A nanobody against acylphosphatase

The site on this Hyphomicrobiales acylphosphatase poses a mixed chemical problem: a helix and neighboring strands present small alanines and valines bordered by charged residues. A binder has to cover nonpolar surface while accommodating groups that are costly to strip of water.

The target sequence is MTDRAIVHVTVRGRVQGVGYRAWVEDQAILNGLDGWVRNRSDGSVEALFEGPSDDVAAMVAACRMGPPSARVDAVTANPATSDQLKPRQPGGTFSVLPTL

The starting nanobody is QVQLQESGGGLVQPGGSLRLSCAASGFTVSSSNMYWVRQAPEKGLEWVSTITSSGGKTYYADSVKGRFTVSRDNAKNTLYLQMNSLKPEDAAQYYCAKLDLSPTKPAKEYRGQGTQVTVSS

Computed backbone of the complex, before any changes:
């Protein structure tokens, strides 16, 4: 059995208005991950990833890049709970959520 | 205690090849999620490649896919990045890194001092 993880990620830098959320959605879907991504009013991007622990770790590492026009200054990741998945659509689809 | 030391950088012509090494101590490379990142002057860090702990799955940034190969040697506790068909845009300081996820604590990243790759004719 493969261990699963739920991880909350905050990405800081020039990450809004550059296609970052769309890039995250594409990568998460390609890697078979559940979760969501959204902009925050403080300029950061917030994401939640759920899936096999190794695939989540690979996704967190990839968040350092983003699309070509992004400039990522920092990525922080913290353990999260299944309750934090509730904003996404049921059925395992990765979601882009409204800005908070 | 966790230490990472990159080596193998240098000057190479466009189209050339280099193999970077990352010697690890204080942990077992084959039991860790390891990745390479790079930083060109006045740019942020760019993720390059990941090799996962279980199964050894590998992932690559689109810009290096097909040209770079990440691997490890368990006997030497060492991570490698084979870089072929090098381009001027690959010139950067290359770092290997370890990312520890925790069920109770913020994820911890360890990164070495880096090794410089220069691509010029």
């Amino acid at each position: 059995m493969t261990d699963r993880a739920i991880v909350h990620v905050t990405v800081r830098g020039r990450v809004q208005g550059v296609g970052y959320r769309a890039w995250v959605e594409d990568q998460a879907i390609l890697n078979g991950l559940d979760g969501w991504v959204r902009n925050r009013s403080d300029g950061s991007v917030e994401a939640l990833f759920e899936g096999p622990s190794d695939d989540v770790a690979a996704m967190v590492a990839a968040c350092r890049m983003g699309p070509p026009s992004a400039r990522v200054d920092a990525v922080t990741a913290n353990p999260a709970t299944s309750d934090q998945l509730k904003p996404r659509q049921p059925g395992g689809t990765f979601s882009v959520l409204p800005t908070l | 205690q966790v230490q990472l030391q990159e080596s193998g950088g240098g000057l190479v012509q466009p189209g050339g090849s280099l193999r970077l090494s990352c010697a690890a101590s204080g942990f077992t490379v084959s039991s860790s999620n390891m990745y390479w990142v790079r930083q060109a002057p006045e740019k942020g860090l760019e993720w390059v490649s990941t090799i996962t702990s279980s199964g050894g799955k590998t992932y690559y940034a689109d810009s290096v896919k097909g040209r770079f190969t990440v691997s490890r040697d368990n006997a030497k506790n060492t991570l490698y990045l084979q870089m072929n068909s090098l381009k001027p845009e690959d010139a950067a300081q290359y770092y290997c890194a370890k990312l520890d996820l925790s069920p109770t604590k913020p994820a911890k990243e360890y990164r070495g001092q880096g090794t410089q790759v220069t691509v010029s004719s």

Every structure and binding outcome here is computed, and none comes from an experiment. Numbering is sequential along each chain, without antibody conventions. All mutations are in the binder, and each candidate is compared with the parent sequence, the best design so far.

Glycine in place of Ser102 with leucine in place of Ala107, both in CDR3, is computed to be strongly unfavorable. In the parent, Ser102 grazes target Pro79 and Ala107 makes a backbone hydrogen bond with target Ala77. No reliable pose emerges, so the cause is unclear.

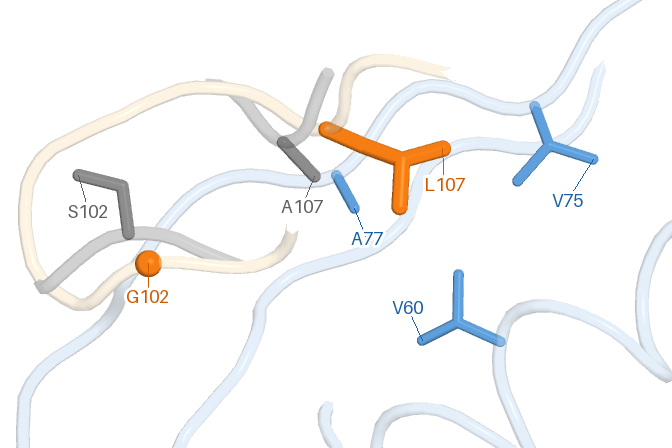
Leucine in place of Ala107 and glycine in place of Ser102 are shown with target Val60, Val75 and Ala77, with old side chains gray, new ones orange and target residues blue. These views use one predicted model apiece and draw its polar contacts as dashes; the text counts only contacts that most of the models share.

With aspartate in place of Leu101 and glutamine in place of Pro103, predicted binding is greatly reduced. These CDR3 residues originally cover target Val7, Val56 and Ala57 and brush Pro79, respectively. The pose becomes uncertain, plausibly because a carboxylate is expensive to bury there.

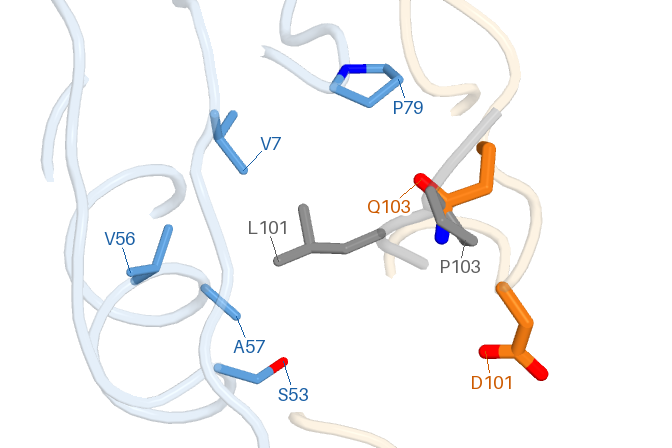
Aspartate in place of Leu101 and glutamine in place of Pro103, overlaid on the parent pose, with target Val7, Val56, Ala57 and Pro79.

Phenylalanine in place of Tyr59 with asparagine in place of Glu109 is heavily disfavored by the calculation. CDR2 gives up the hydroxyl that bonds to target Asp55, and CDR3 the charge that pairs with target Arg64. Either loss could explain why no convincing pose remains.

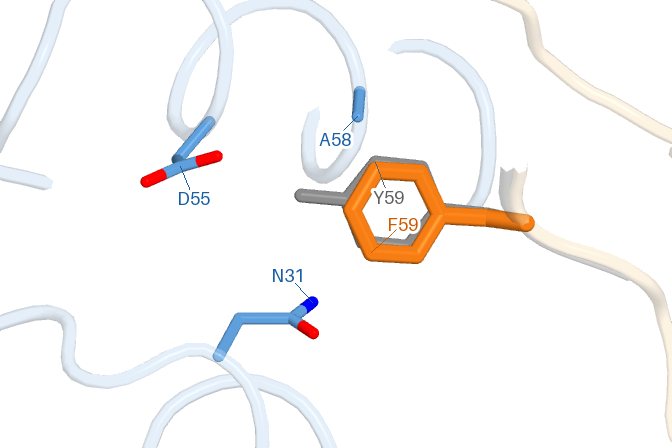
Phenylalanine in place of Tyr59, overlaid on the parent pose, with target Asn31, Asp55 and Ala58.

Valine in place of Asn33 with tryptophan in place of Ala107 is computed to be favorable, and both enter the parent sequence. In CDR1, the valine keeps contact with target Ala57 and adds Asp54. The tryptophan preserves the backbone bond to target Ala77 while spreading over Ala5, Val7, Val56, Ala57, Val60 and Pro79, and binder Leu101 leaves target Val7. A broad ring covering small nonpolar residues probably helps, although the mutations are not tested separately.

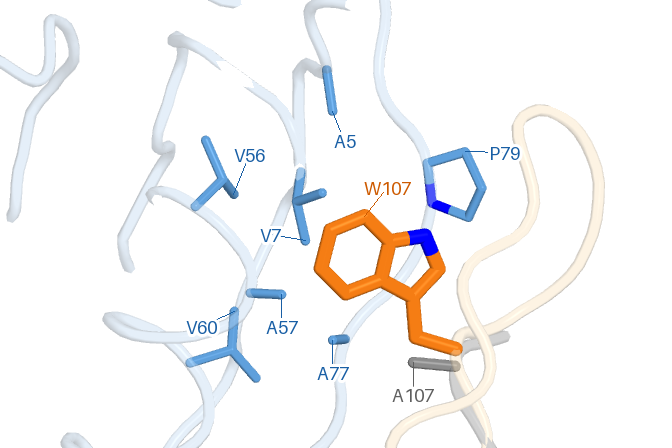
Tryptophan in place of Ala107, with target Ala5, Val7, Val56, Val60, Ala77 and Pro79.

With tyrosine in place of both Val33 and Ser54, predicted binding is sharply reduced. Val33 had rested against target Asp54 and Ala57, and Ser54 in CDR2 had a backbone hydrogen bond with that aspartate. Two rings may crowd the helix, but the pose is too uncertain to tell.

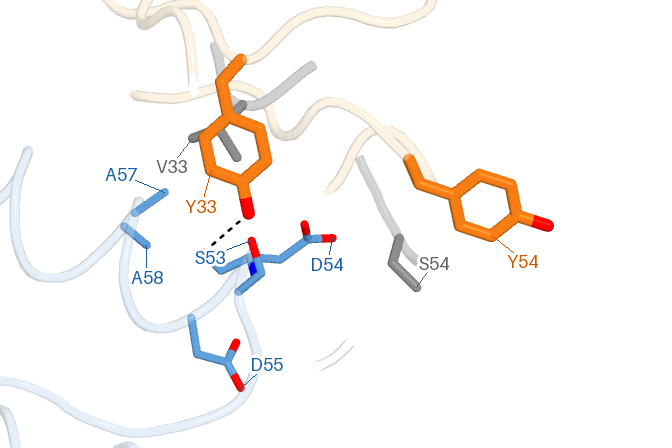
Tyrosine in place of Val33 and Ser54, with target Asp54, Asp55 and Ala57.

The calculation strongly disfavors glycine in place of Ser53 with valine in place of Pro106. Glycine removes a CDR2 hydroxyl that bonds to target Asp54, and valine replaces a rigid CDR3 residue lying against target Asn78. Looser loops might explain the lack of a dependable pose.

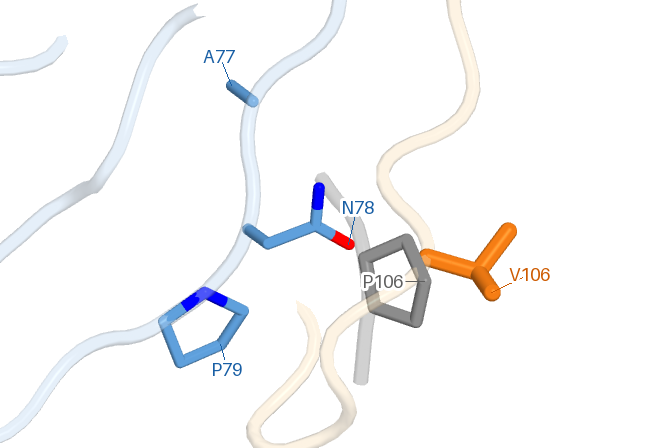
Valine in place of Pro106, overlaid on the parent pose, with target Ala77, Asn78 and Pro79.

With arginine in place of Ser53 and methionine in place of Leu101, predicted binding is improved, and both are carried forward. Arginine retains the backbone hydrogen bond to target Asp54, adds a salt bridge to it and bonds to the target's own Ser53. Methionine stays on target Ala57 but loses leucine's contact with that serine. The new charge pair seems the likelier contributor.

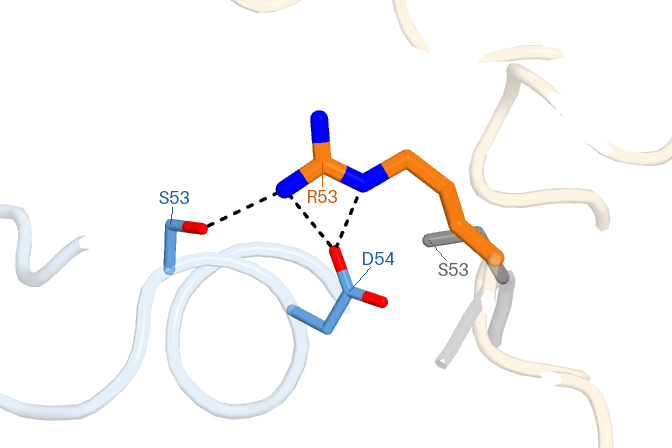
Arginine in place of binder Ser53, with target Ser53 and Asp54.

Leucine in place of Val33 with glutamate in place of Arg53 is computed to be very unfavorable. The salt bridge to target Asp54 gives way to neighboring negative charges, which presumably repel. Leucine also loses contact with that aspartate, and binder Trp107 with target Ala5 and Val56.

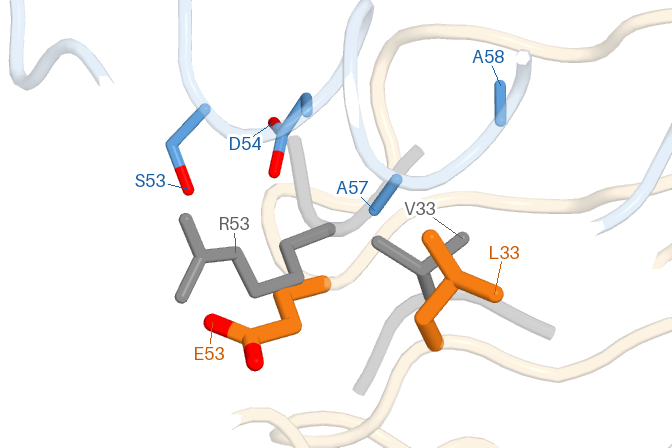
Glutamate in place of Arg53 and leucine in place of Val33, with target Ser53, Asp54 and Ala57.

The candidate with tryptophan in place of Tyr35 and tyrosine in place of Thr50 is strongly disfavored by the calculation. These CDR1 and CDR2 positions still meet target Ala61 and Ala58, respectively, but binder Tyr59 loses target Asn31, Asp55 and Ala58. The extra bulk appears to displace a useful neighbor.

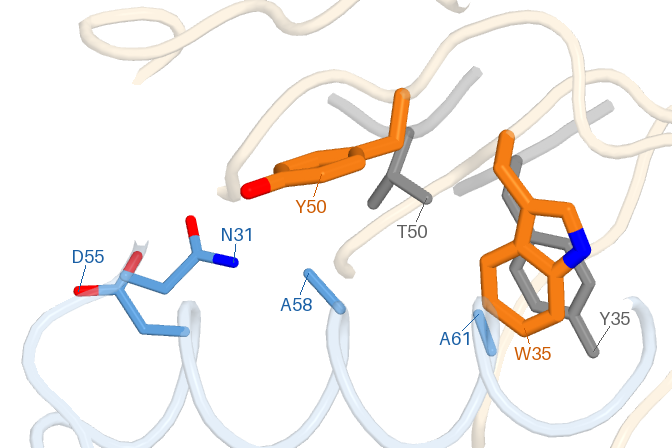
Tyrosine in place of Thr50 and tryptophan in place of Tyr35, with target Asp55, Ala58 and Ala61.

Glutamine in place of both Arg53 and Glu109 greatly reduces predicted binding. The neutral amides only skim target Asp54 and Arg64, both salt bridges vanish, and the binder shifts. Polarity alone seems a poor substitute for complementary charge.

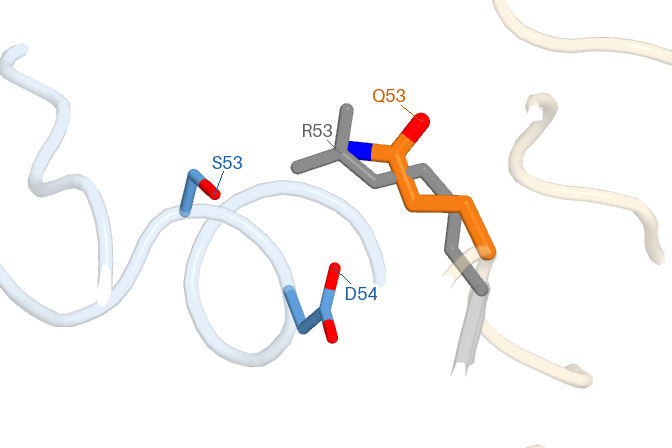
Glutamine in place of Arg53, with target Ser53 and Asp54.

Aspartate in place of Ser102 with methionine in place of Glu109 is computed to be highly unfavorable. No trustworthy pose is found. Serine had little contact with target Pro79, so suspicion falls on removing the salt bridge to target Arg64.

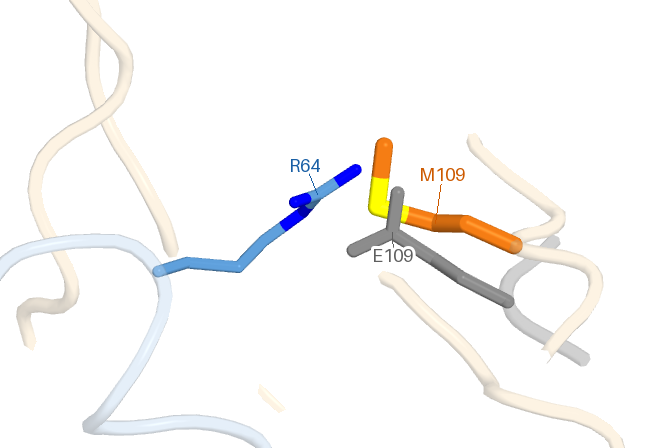
Methionine in place of Glu109, overlaid on the parent pose, with target Arg64.

With asparagine in place of both Thr52 and Pro103, predicted binding is essentially unchanged, and the parent sequence stays. Position 52 in CDR2 still lies against target Asp54, and position 103 still grazes target Pro79. Binder Trp107 loses that proline without evident cost.

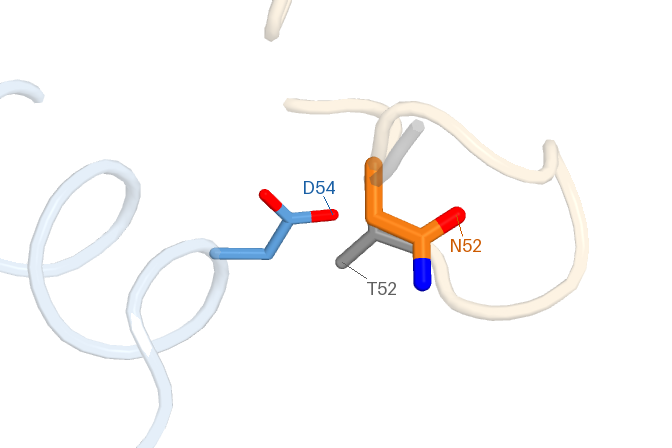
Asparagine in place of Thr52, with target Asp54.

Isoleucine in place of Thr52 with methionine in place of Ser54 is disfavored by the calculation. Isoleucine keeps contact with target Asp54, and methionine gains a backbone hydrogen bond to it. However, binder Lys57 loses its salt bridge with target Asp55, which may outweigh that gain.

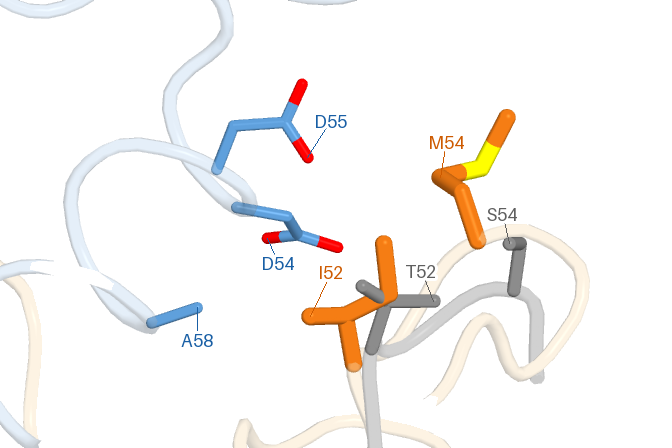
Isoleucine in place of Thr52 and methionine in place of Ser54, with target Asp54, Asp55 and Ala58.

Serine in place of Arg53 with alanine in place of Trp107, a return to both starting residues, sharply reduces predicted binding. Hydrogen bonds to target Asp54 and Ala77 survive, but the salt bridge and the ring's broad coverage disappear. Binder Met101 reaches target Val7, apparently without compensating. This supports the pair's value without dividing the credit.

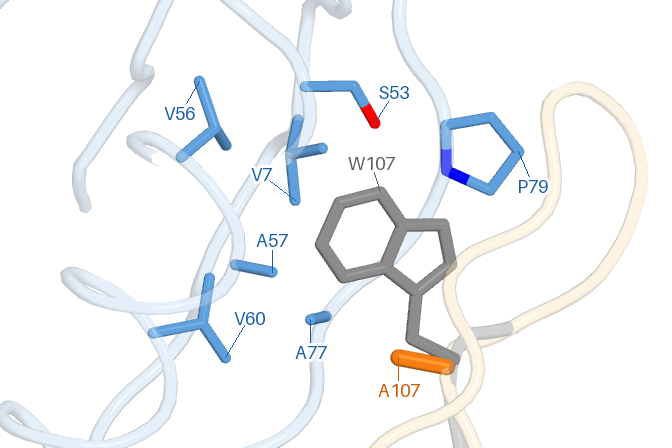
Alanine in place of Trp107, with target Val7, Val56, Val60, Ala77 and Pro79.

Arginine in place of Val33 with tyrosine in place of Lys105 is computed to be strongly unfavorable. Valine had fitted against target Asp54 and Ala57, while the CDR3 lysine hardly reached target Pro79. The candidate cannot be placed reliably; perhaps arginine is too large here despite the nearby acid.

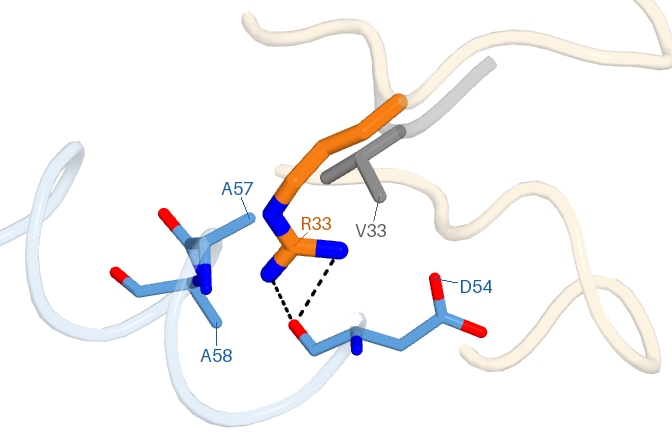
Arginine in place of Val33, with target Asp54, Ala57 and Ala58.

Phenylalanine in place of Tyr35 with glycine in place of Thr52 is favored by the calculation, and both are kept. The ring stays on target Ala61, while glycine nearly abandons target Asp54. Binder Val33, Tyr59 and Leu99 lose contact with target Asp54, Asn31 and Val60, respectively. These contacts do not explain the improvement.

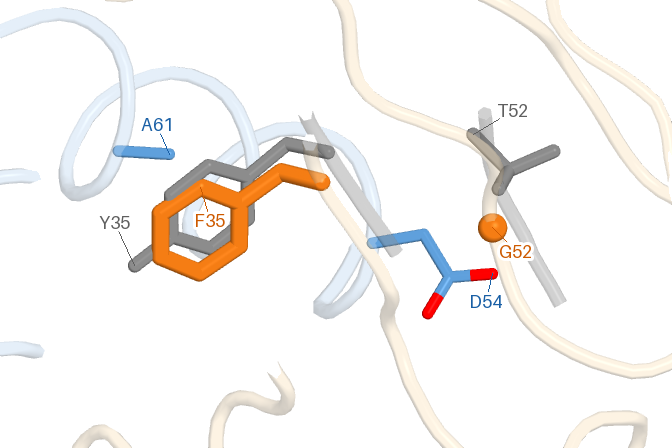
Phenylalanine in place of Tyr35 and glycine in place of Thr52, with target Asp54 and Ala61.

That candidate is the best overall, with predicted binding far better than at the start. It carries Val33, Phe35, Gly52, Arg53, Met101 and Trp107, and its confidently modelled interface also pairs Arg53 with target Asp3.

The final sequence is QVQLQESGGGLVQPGGSLRLSCAASGFTVSSSVMFWVRQAPEKGLEWVSTIGRSGGKTYYADSVKGRFTVSRDNAKNTLYLQMNSLKPEDAAQYYCAKLDMSPTKPWKEYRGQGTQVTVSS

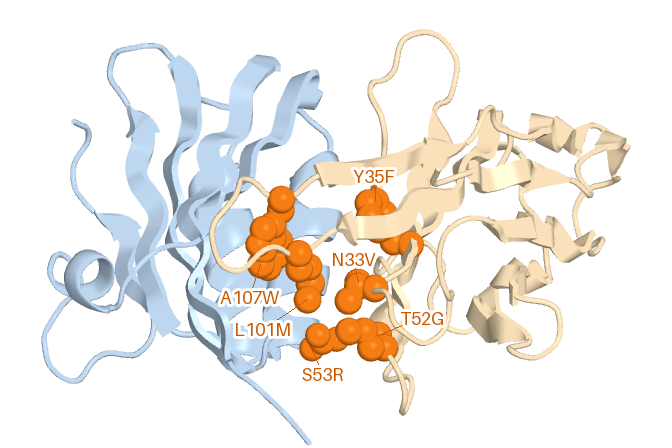
The final complex, with the target pale blue, the binder pale orange and side chains that differ from the start as orange spheres.

The predictions favor a nonpolar center flanked by complementary charges. On the binder, that means a broad aromatic ring at 107 over the target's alanines and valines, with the backbone bonded to target Ala77. Around it, they favor arginine at 53 for target Asp54, glutamate at 109 for target Arg64, and keeping Lys57 and Tyr59 on target Asp55. Binder Phe35, Leu99, Met101 and framework Trp47 cover the helix, while positions 33, 50 and 52 appear best kept compact. The changes to avoid are neutralizing or reversing the paired charges, putting an acid at 101 and adding bulk where CDR1 and CDR2 meet the helix. Because the mutations come in pairs, each single-position preference remains an inference.